# Variants of an antibody Fv against a TTHB210-like protein

The target is a TTHB210-like domain-containing protein from Deinococci.

Target sequence: MVGVLAQQAGEKAKRLGLPEGTVQLTPCVPGMGEHWAKPSDLPFGPIYGVMGEKVVFVEIMVSQTDFAAGKSWTEVLRPLKGYAIDHVDMEFLPKGHEGYEVPHYDIHAYFVSHTDHTKYCP

Starting Fv, numbered sequentially along each chain: VH: QITLKESGPTLVKPTQTLTLTCTVSGFSVKFYVMNWIRQPPGKALEWLGVIYFQDQKFYNAAFMSRLTITKDNSKNQVVLTMNNMDPVDTATYYCARSRWYGISRTIAYWGQGTLVTVSS VL: DIQMTQSPSSLSASVGDRVTITCKASQDISSSLAWYQQKPGKAPKLLIYDASTRFTGVPDRFSGSGYGTDFTFTISSLQPEDIATYFCQQSKDYPYTFGQGTKLEIK

Predicted complex (target, then binder):
């Protein structure tokens, strides 16, 4: 676990109030924004969506295997300080998606309206 | 057409500094996580380090004191610098790209590799 | 560091045989495991990622399974072109670590 010495996270992650060690993982992705996370938390998460200087969601990805096994997840999808959950999307992806190509659920807790985020990164 | 090509092959003497340049095409290095990995002759692959979007880097602690990875987005290149080379560093060196940005931690696209020989 | 222990280190089999290679991780890596094929003088080629997902263009005879610490790679019917060394690799935590490889030969 300690065989890697990471460079410190950039100033933007700190300004956004993201957990220490969080880095940008994607460019702006249509309908969602940029994805930011600690690499060691993947694939489960939490993963944060970012538009400009705002955090727009927190996400976890739970495998169908873990869900079927009765695994429990508690205190997940906690919004960052200063943000409130607008809505939660829970979507099953039977073949996964780019970035995690196994059957799983994407669970997004958005801090912005559905109408707003579907316009991101046209 | 995703391609990655390491500079070389390279012969260096002990104590010298190795510099390898990976030139990529078919994607912008700016938007992808780039890895350096090496393989000593007849031995397992060894991961050296990785560089992310905002130039955040993670290095294998075994090499960190002499290892630097940088990007040049304008030239679509990633550069490995390794100081104080020793004969045990003789290996084939690979640059490699993640499958899908930084979310995928899968290394999917590899360069052809370049032989680095460290010998007096 | 997460240690990957691969077995066997070498294997001889006949064309048409079912071949099985295993990897064991020193700690839970969920499904964060890849399998690579490497032919002499060539770069590794990704076959399987996320433990069980075939990469684009990889033939159906190659498959992977496992979750947590114990992983299996299978060639359902060995072909002559499958002579290579096969490696597992965990992608859960840095540093990424690789199995020592299984050299596969045809009898």
């Amino acid at each position: 676990m300690v065989g890697v010495l990471a460079q410190q996270a950039g100033e933007k992650a700190k300004r956004l109030g993201l957990p220490e060690g969080t880095v940008q993982l994607t460019p702006c992705v249509p309908g969602m924004g940029e994805h930011w996370a600690k690499p060691s938390d993947l694939p489960f998460g939490p993963i944060y969506g970012v538009m400009g200087e705002k955090v727009v969601f927190v996400e976890i990805m739970v495998s169908q295997t873990d869900f079927a096994a009765g695994k429990s997840w508690t205190e997940v999808l906690r919004p960052l300080k200063g943000y409130a959950i607008d809505h939660v999307d829970m979507e099953f992806l039977p073949k996964g998606h780019e970035g995690y190509e196994v059957p799983h659920y994407d669970i997004h807790a958005y801090f912005v309206s559905h109408t707003d985020h579907t316009k991101y990164c046209p | 057409q995703i391609t990655l090509k390491e500079s070389g092959p390279t012969l260096v003497k002990p104590t010298q500094t190795l510099t390898l340049t990976c030139t990529v095409s078919g994607f912008s290095v700016k938007f992808y996580v780039m890895n350096w990995i090496r393989q000593p002759p007849g031995k397992a692959l060894e991961w050296l380090g990785v560089i992310y979007f905002q130039d955040q880097k993670f290095y294998n602690a075994a090499f960190m004191s002499r290892l630097t990875i940088t990007k040049d987005n304008s030239k679509n290149q990633v550069v490995l610098t390794m100081n104080n080379m020793d004969p045990v560093d003789t290996a084939t060196y690979y640059c490699a790209r993640s499958r899908w940005y930084g979310i995928s931690r899968t290394i999917a696209y590899w360069g052809q590799g370049t032989l680095v020989t460290v010998s007096s | 560091d997460i240690q990957m222990t691969q077995s066997p280190s070498s294997l001889s089999a006949s064309v048409g045989d079912r071949v099985t290679i295993t990897c064991k991780a020193s700690q839970d890596i969920s499904s964060s495991l890849a399998w690579y094929q490497q032919k002499p003088g060539k770069a590794p080629k990704l076959l399987i990622y996320d433990a069980s997902t075939r990469f684009t263009g990889v033939p159906d005879r190659f498959s992977g399974s496992g979750y947590g610490t114990d992983f299996t790679f299978t060639i359902s019917s060995l072909q002559p072109e499958d002579i290579a060394t096969y490696f597992c690799q965990q992608s859960k935590d840095y540093p990424y670590t690789f199995g020592q490889g299984t050299k596969l030969e045809i009898k």

All structures and binding effects here are computed rather than measured, and may be mistaken.

## 1. Light S32→A

Light S32→A is predicted to leave binding about the same. The serine, in CDR-L1, only grazes target P43, and alanine makes no lasting contact. A hydrogen bond from light D1 to the backbone of target G3 also disappears. The starting design remains the parent, the best design so far and the basis of the next mutant.

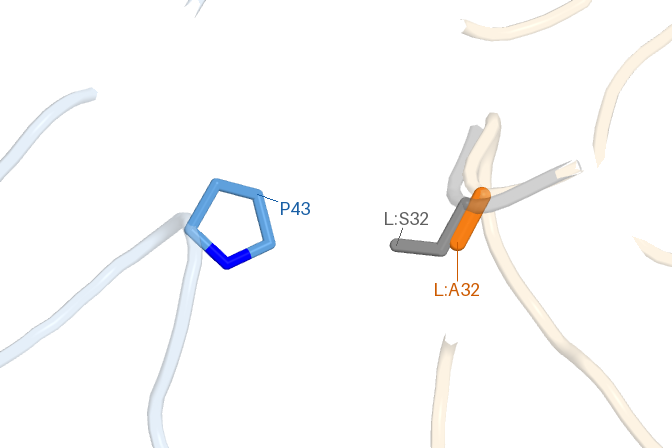
Light S32→A beside target P43, with the old side chain gray, the new one orange and the target blue. Only one of the repeated predictions is pictured each time, with dashes for its possible hydrogen bonds; the text follows the consensus of the predictions, so the two can differ.

## 2. Heavy F53→Y/W100→M

Heavy F53→Y/W100→M is predicted to diminish binding greatly. In the parent, heavy F53 in CDR-H2 lies against target loop residues Q24, T26 and P27, while heavy W100 in CDR-H3 touches and hydrogen-bonds to target E98. Tyrosine adds a hydroxyl that may be hard to accommodate, and methionine lacks tryptophan's hydrogen-bond donor. The mutant cannot be placed reliably on the target, however, so the cause is uncertain.

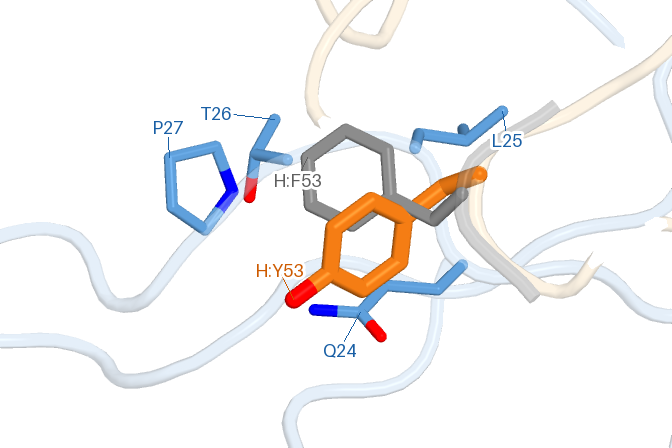
Heavy F53→Y with target Q24, L25, T26 and P27.

## 3. Heavy F53→I/F58→I

Predicted binding hardly shifts with heavy F53→I/F58→I. Heavy I53 still rests on the target loop, at Q24, L25 and T26, suggesting that an aromatic ring is unnecessary there. Heavy I58 keeps target P39 but loses V4 and A6, and backbone hydrogen bonds to target G3 and L5 vanish. New contacts from heavy Q54 and Q56 to target A9 may compensate. Neither change is kept.

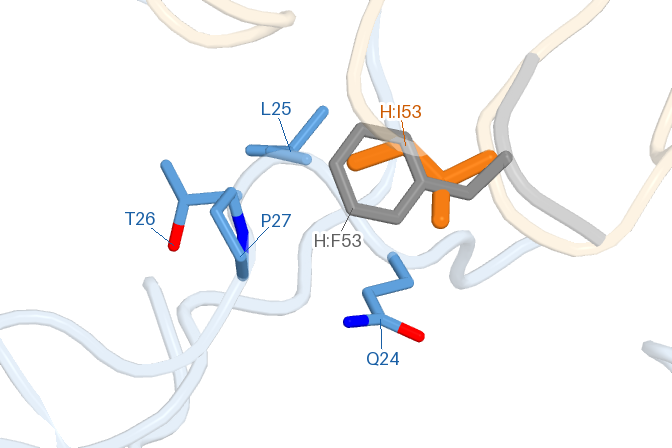
Heavy F53→I against target residues Q24 to P27.

## 4. Heavy Q54→Y/W100→F

Together, heavy Q54→Y/W100→F are predicted to diminish binding. The parent's heavy Q54 hydrogen-bonds to target Q24, as heavy W100 does to target E98. Phenylalanine cannot donate such a bond, and tyrosine puts a bulky ring in place of a flexible amide. Either could matter, but the modelled complex is too uncertain to say.

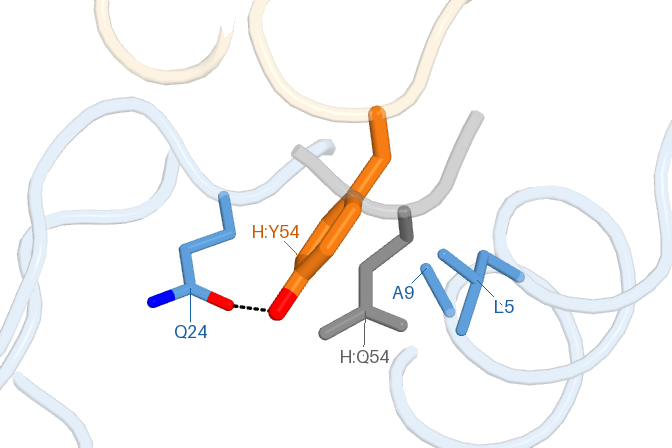
Heavy Q54→Y near target L5, A9 and Q24.

## 5. Heavy F53→G

Heavy F53→G is predicted to diminish binding. Glycine removes the side chain that covers target Q24, T26 and P27, and gives CDR-H2 more freedom to move. No dependable binding arrangement emerges, so a need for nonpolar bulk here is only an inference.

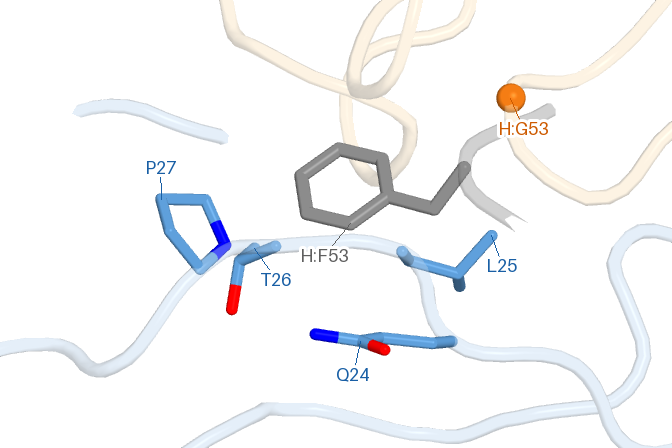
Heavy F53→G beside target Q24, L25, T26 and P27.

## 6. Heavy Y101→N

Heavy Y101→N has little predicted effect on binding. The tyrosine in CDR-H3 lies over target T26 and P27, whereas the smaller asparagine reaches only T26. Heavy Q54 gains contact with target W36, and heavy Q56 bonds to the backbone of target Q24, but hydrogen bonds to target E98 and E101 are lost. These shifts appear to balance, and the parent stays.

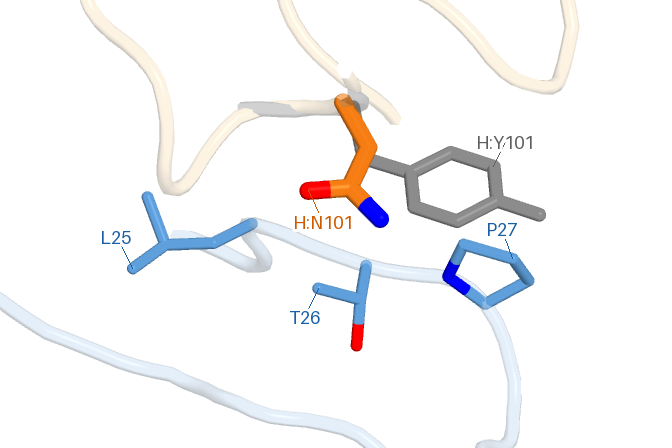
Heavy Y101→N with target L25, T26 and P27.

## 7. Light K92→S

With light K92→S, binding is predicted to stay much as it is. The long lysine in CDR-L3 hydrogen-bonds to the backbone of target S40, in a helix, while serine finds no stable partner. A few heavy-chain contacts lapse as well. The lysine's bond seems dispensable, but the change is not adopted.

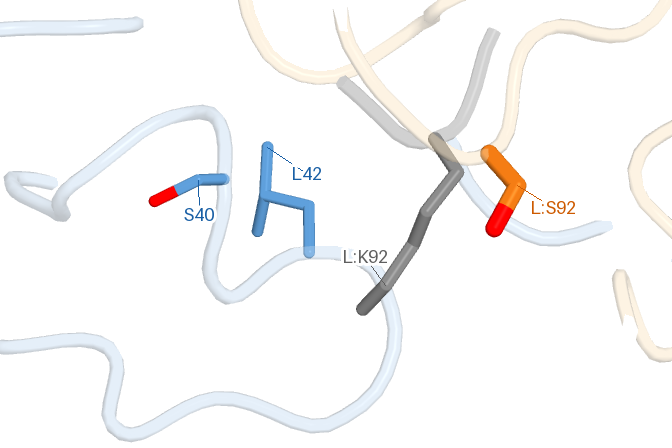
Light K92→S near target S40 and L42.

## 8. Heavy F31→D

Heavy F31→D is predicted to boost binding. The phenylalanine in CDR-H1 rests on target P27, which aspartate merely brushes, so the contacts do not explain the gain. A small charged group may suit a partly exposed site better than a large hydrophobic ring. This mutant becomes the parent.

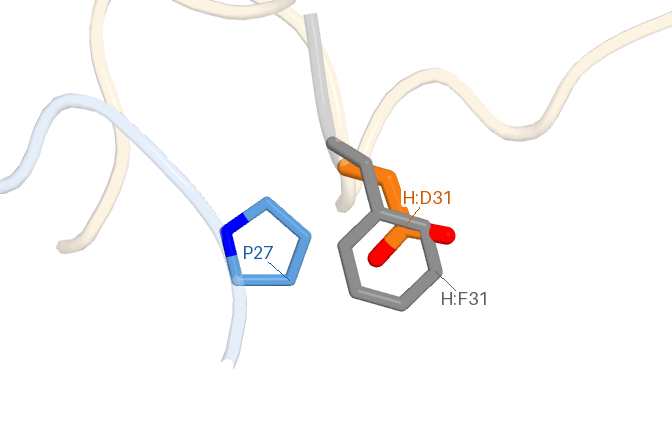
Heavy F31→D beside target P27.

## 9. Heavy Q54→A

The change heavy Q54→A is predicted to diminish binding. Glutamine's hydrogen bond to target Q24 gives way to faint contacts with target L5, A6 and A9. Alanine probably lacks the reach and polarity useful here, and the earlier mutant carrying tyrosine also fits a preference for the amide. Glutamine stays.

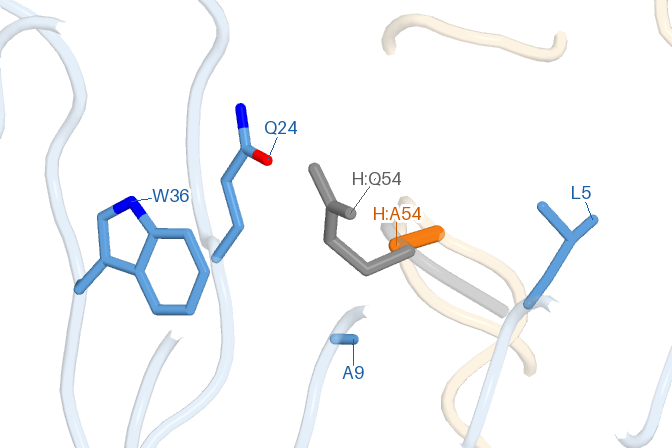
Heavy Q54→A among target L5, A9, Q24 and W36.

## 10. Heavy W100→A/Y101→N

Heavy W100→A/Y101→N is predicted to boost binding greatly. Heavy A100 gives up tryptophan's hydrogen bond to target E98 and its contact with target G99, yet still touches E98. Heavy N101 leaves target P27, keeps T26 and now lies against E98, forming hydrogen bonds that involve the backbone. Elsewhere, heavy Q56 bonds to the backbone of target Q24 and heavy S104 meets target G99, while light Y49 and T53 release target E101.

Asparagine made no such bonds beside tryptophan in mutant 6, so a smaller neighbour may let it settle against the target loop. Alanine is not tested alone, and its share is unknown. Both changes pass into the new parent.

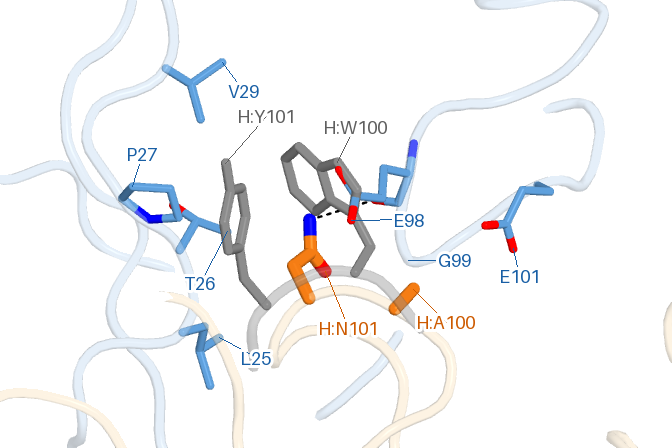
Heavy W100→A/Y101→N with target residues including T26, P27, E98 and G99.

## 11. Heavy F53→Y/G102→Y

Binding is predicted to diminish sharply with heavy F53→Y/G102→Y. In the parent, heavy F53 spans target Q24 to P27, and heavy G102 pairs its backbone with that of target L25. Such a close approach may leave no room for a ring in place of glycine. Yet the mutant has no trustworthy bound structure, and heavy Y53 also appears in mutant 2, so neither change can be blamed alone.

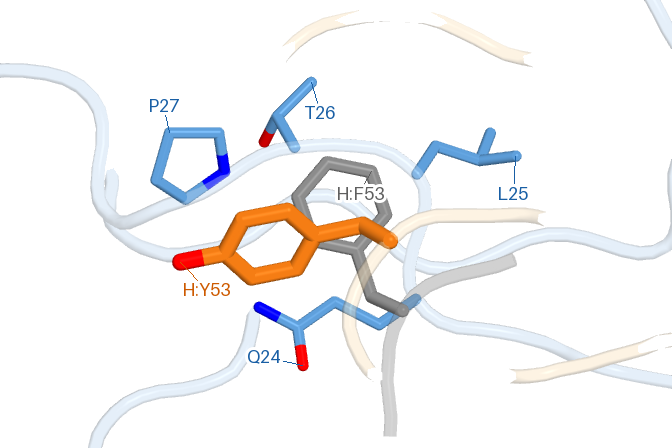
Heavy F53→Y beside target residues Q24 to P27.

## 12. Heavy F53→L

Heavy F53→L is predicted to boost binding. Leucine covers the same target residues as phenylalanine, Q24 to P27. Nearby, heavy D31 settles onto target P27, and heavy Y59 forms a backbone hydrogen bond with target L5. A more compact hydrophobic side chain may let its neighbours sit closer while preserving packing that glycine cannot supply. Leucine is carried forward.

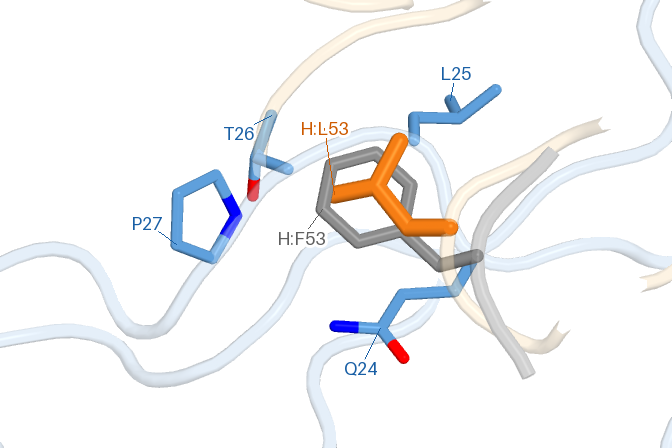
Heavy F53→L with target Q24, L25, T26 and P27.

## 13. Heavy N101→Y

The reversal heavy N101→Y is predicted to diminish binding. Tyrosine returns to target T26 and P27, abandoning asparagine's packing and hydrogen bonds with target E98, and light P95 loses target V4. This single change shows that the predictions prefer asparagine in the present background, although the two were comparable beside heavy W100. Its advantage probably depends on reaching target E98, and it stays in the parent.

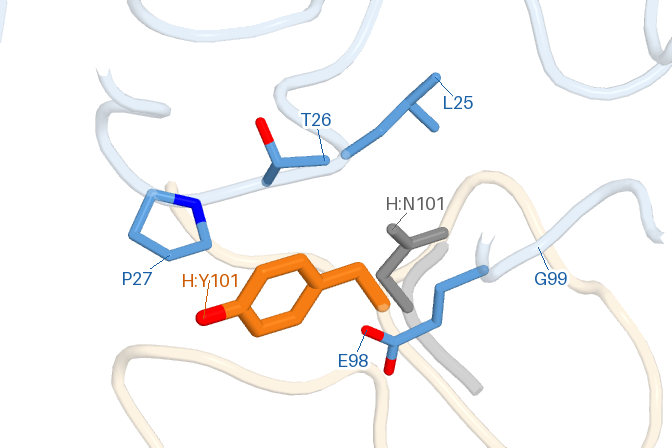
Heavy N101→Y near target L25, T26, P27, E98 and G99.

## 14. Heavy N101→K/I103→L

Heavy N101→K/I103→L is predicted to diminish binding severely. Lysine retains contact and a backbone hydrogen bond with target E98, but loses target T26 and asparagine's bond to the E98 backbone. Leucine keeps target G99 while trading L25 and T26 for I47 and M61. Heavy Y59 also loses its bond to target L5. Both new side chains withdraw from target T26, a plausible cause that cannot be assigned to either alone.

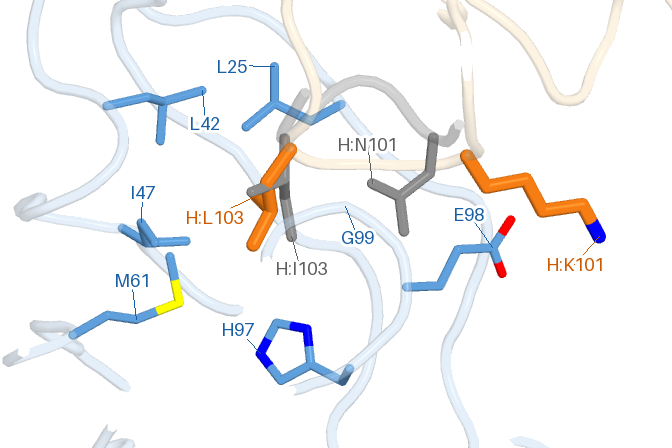
Heavy N101→K/I103→L with target residues including L25, I47, M61, E98 and G99.

## 15. Heavy Q56→N/R99→K

For heavy Q56→N/R99→K, binding is predicted to diminish greatly. Asparagine, one carbon shorter than glutamine, still touches target V23 but no longer bonds to the backbone of target Q24. Lysine preserves arginine's salt bridge with target E101, and heavy F58 loses target V4. Shorter reach may contribute, though these modest differences do not fully explain so large an effect.

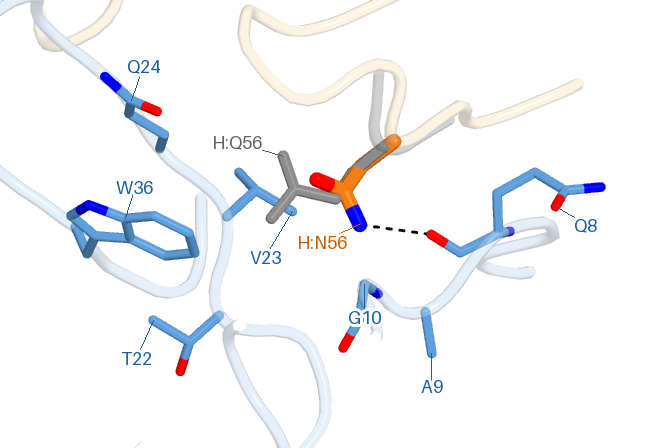
Heavy Q56→N among target residues including V23, Q24 and W36.

## 16. Heavy F58→I/light P95→Y

Heavy F58→I/light P95→Y is predicted to leave binding essentially unchanged. The parent's heavy F58 contacts target V4, V23 and P39, and light P95 contacts target G3 and V4. Isoleucine only skims P39, tyrosine holds no steady contact, and hydrogen bonds to target G3, L5 and P39 go. In exchange, heavy L53 pairs its backbone with target Q24 and light Y94 meets target K38, perhaps offsetting the losses. The parent is retained.

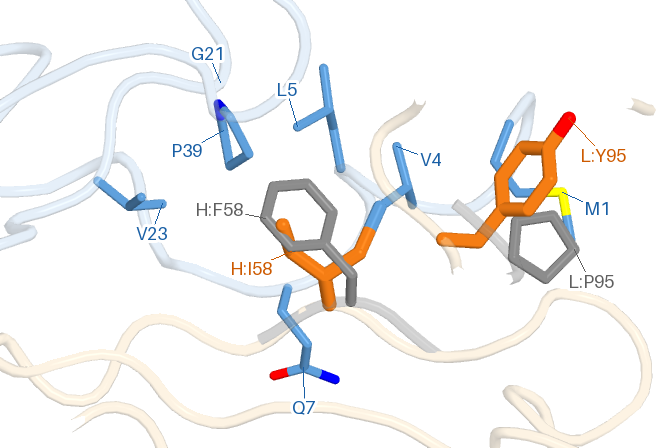
Heavy F58→I/light P95→Y with target residues including V4, V23 and P39.

## 17. Heavy K57→E/S104→I

Heavy K57→E/S104→I is predicted to diminish binding steeply. Glutamate reverses the charge at heavy position 57 and loses a glancing contact with target Q7. Isoleucine extends serine's contact with target G99 to Y100, but heavy N101 loses packing and a backbone hydrogen bond with target E98, and heavy Y59 loses its bond to target L5. Added bulk may displace CDR-H3, although the charge reversal could also be responsible. Neither change is kept.

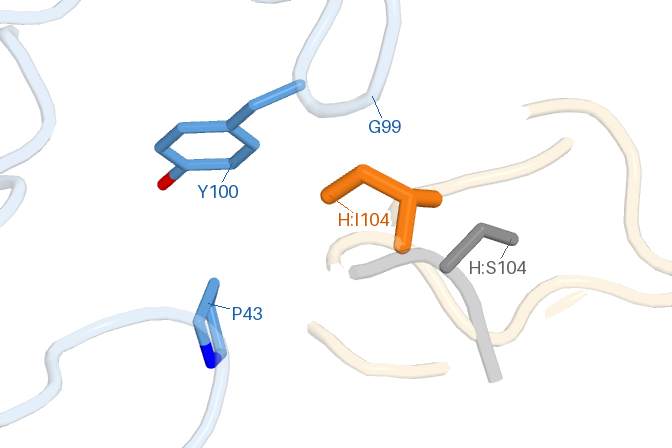
Heavy S104→I near target P43, G99 and Y100.

## The resulting design

Mutant 12 is the best overall, carrying heavy F31→D/F53→L/W100→A/Y101→N. These changes are predicted to boost binding greatly over the starting design, and the interface is modelled with confidence.

Final sequence: VH: QITLKESGPTLVKPTQTLTLTCTVSGFSVKDYVMNWIRQPPGKALEWLGVIYLQDQKFYNAAFMSRLTITKDNSKNQVVLTMNNMDPVDTATYYCARSRANGISRTIAYWGQGTLVTVSS VL: DIQMTQSPSSLSASVGDRVTITCKASQDISSSLAWYQQKPGKAPKLLIYDASTRFTGVPDRFSGSGYGTDFTFTISSLQPEDIATYFCQQSKDYPYTFGQGTKLEIK

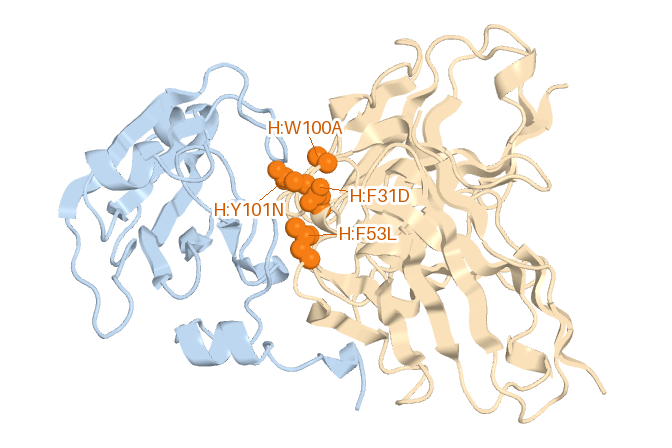
The whole final complex, with the target pale blue, the binder pale orange and side chains that differ from the start as orange spheres.

## What the target wants from a binder

The predictions favor a heavy chain that grips two target loop segments, V23 to P27 and E98 to E101. In CDR-H2, they prefer a medium-sized hydrophobic leucine at heavy 53, with long, polar glutamines at heavy 54 and 56. In CDR-H3, they favor a small alanine at heavy 100 paired with an asparagine at heavy 101 that bridges target T26 and E98. The best design also keeps heavy R99 for its salt bridge, G102 for backbone pairing, and branched I103 and small S104 for close packing. At heavy 31, aspartate is preferred to phenylalanine.

Light 32, 92 and 95 and heavy 58 appear more tolerant. The predictions disfavor stripping down the side chains at heavy 53 or 54, or restoring tyrosine at heavy 101 beside A100. On the weaker evidence of paired changes, they also argue against tyrosine at heavy 53, added bulk at heavy 102 or 104, and assuming that conservative swaps at heavy 56, 99 or 103 are harmless.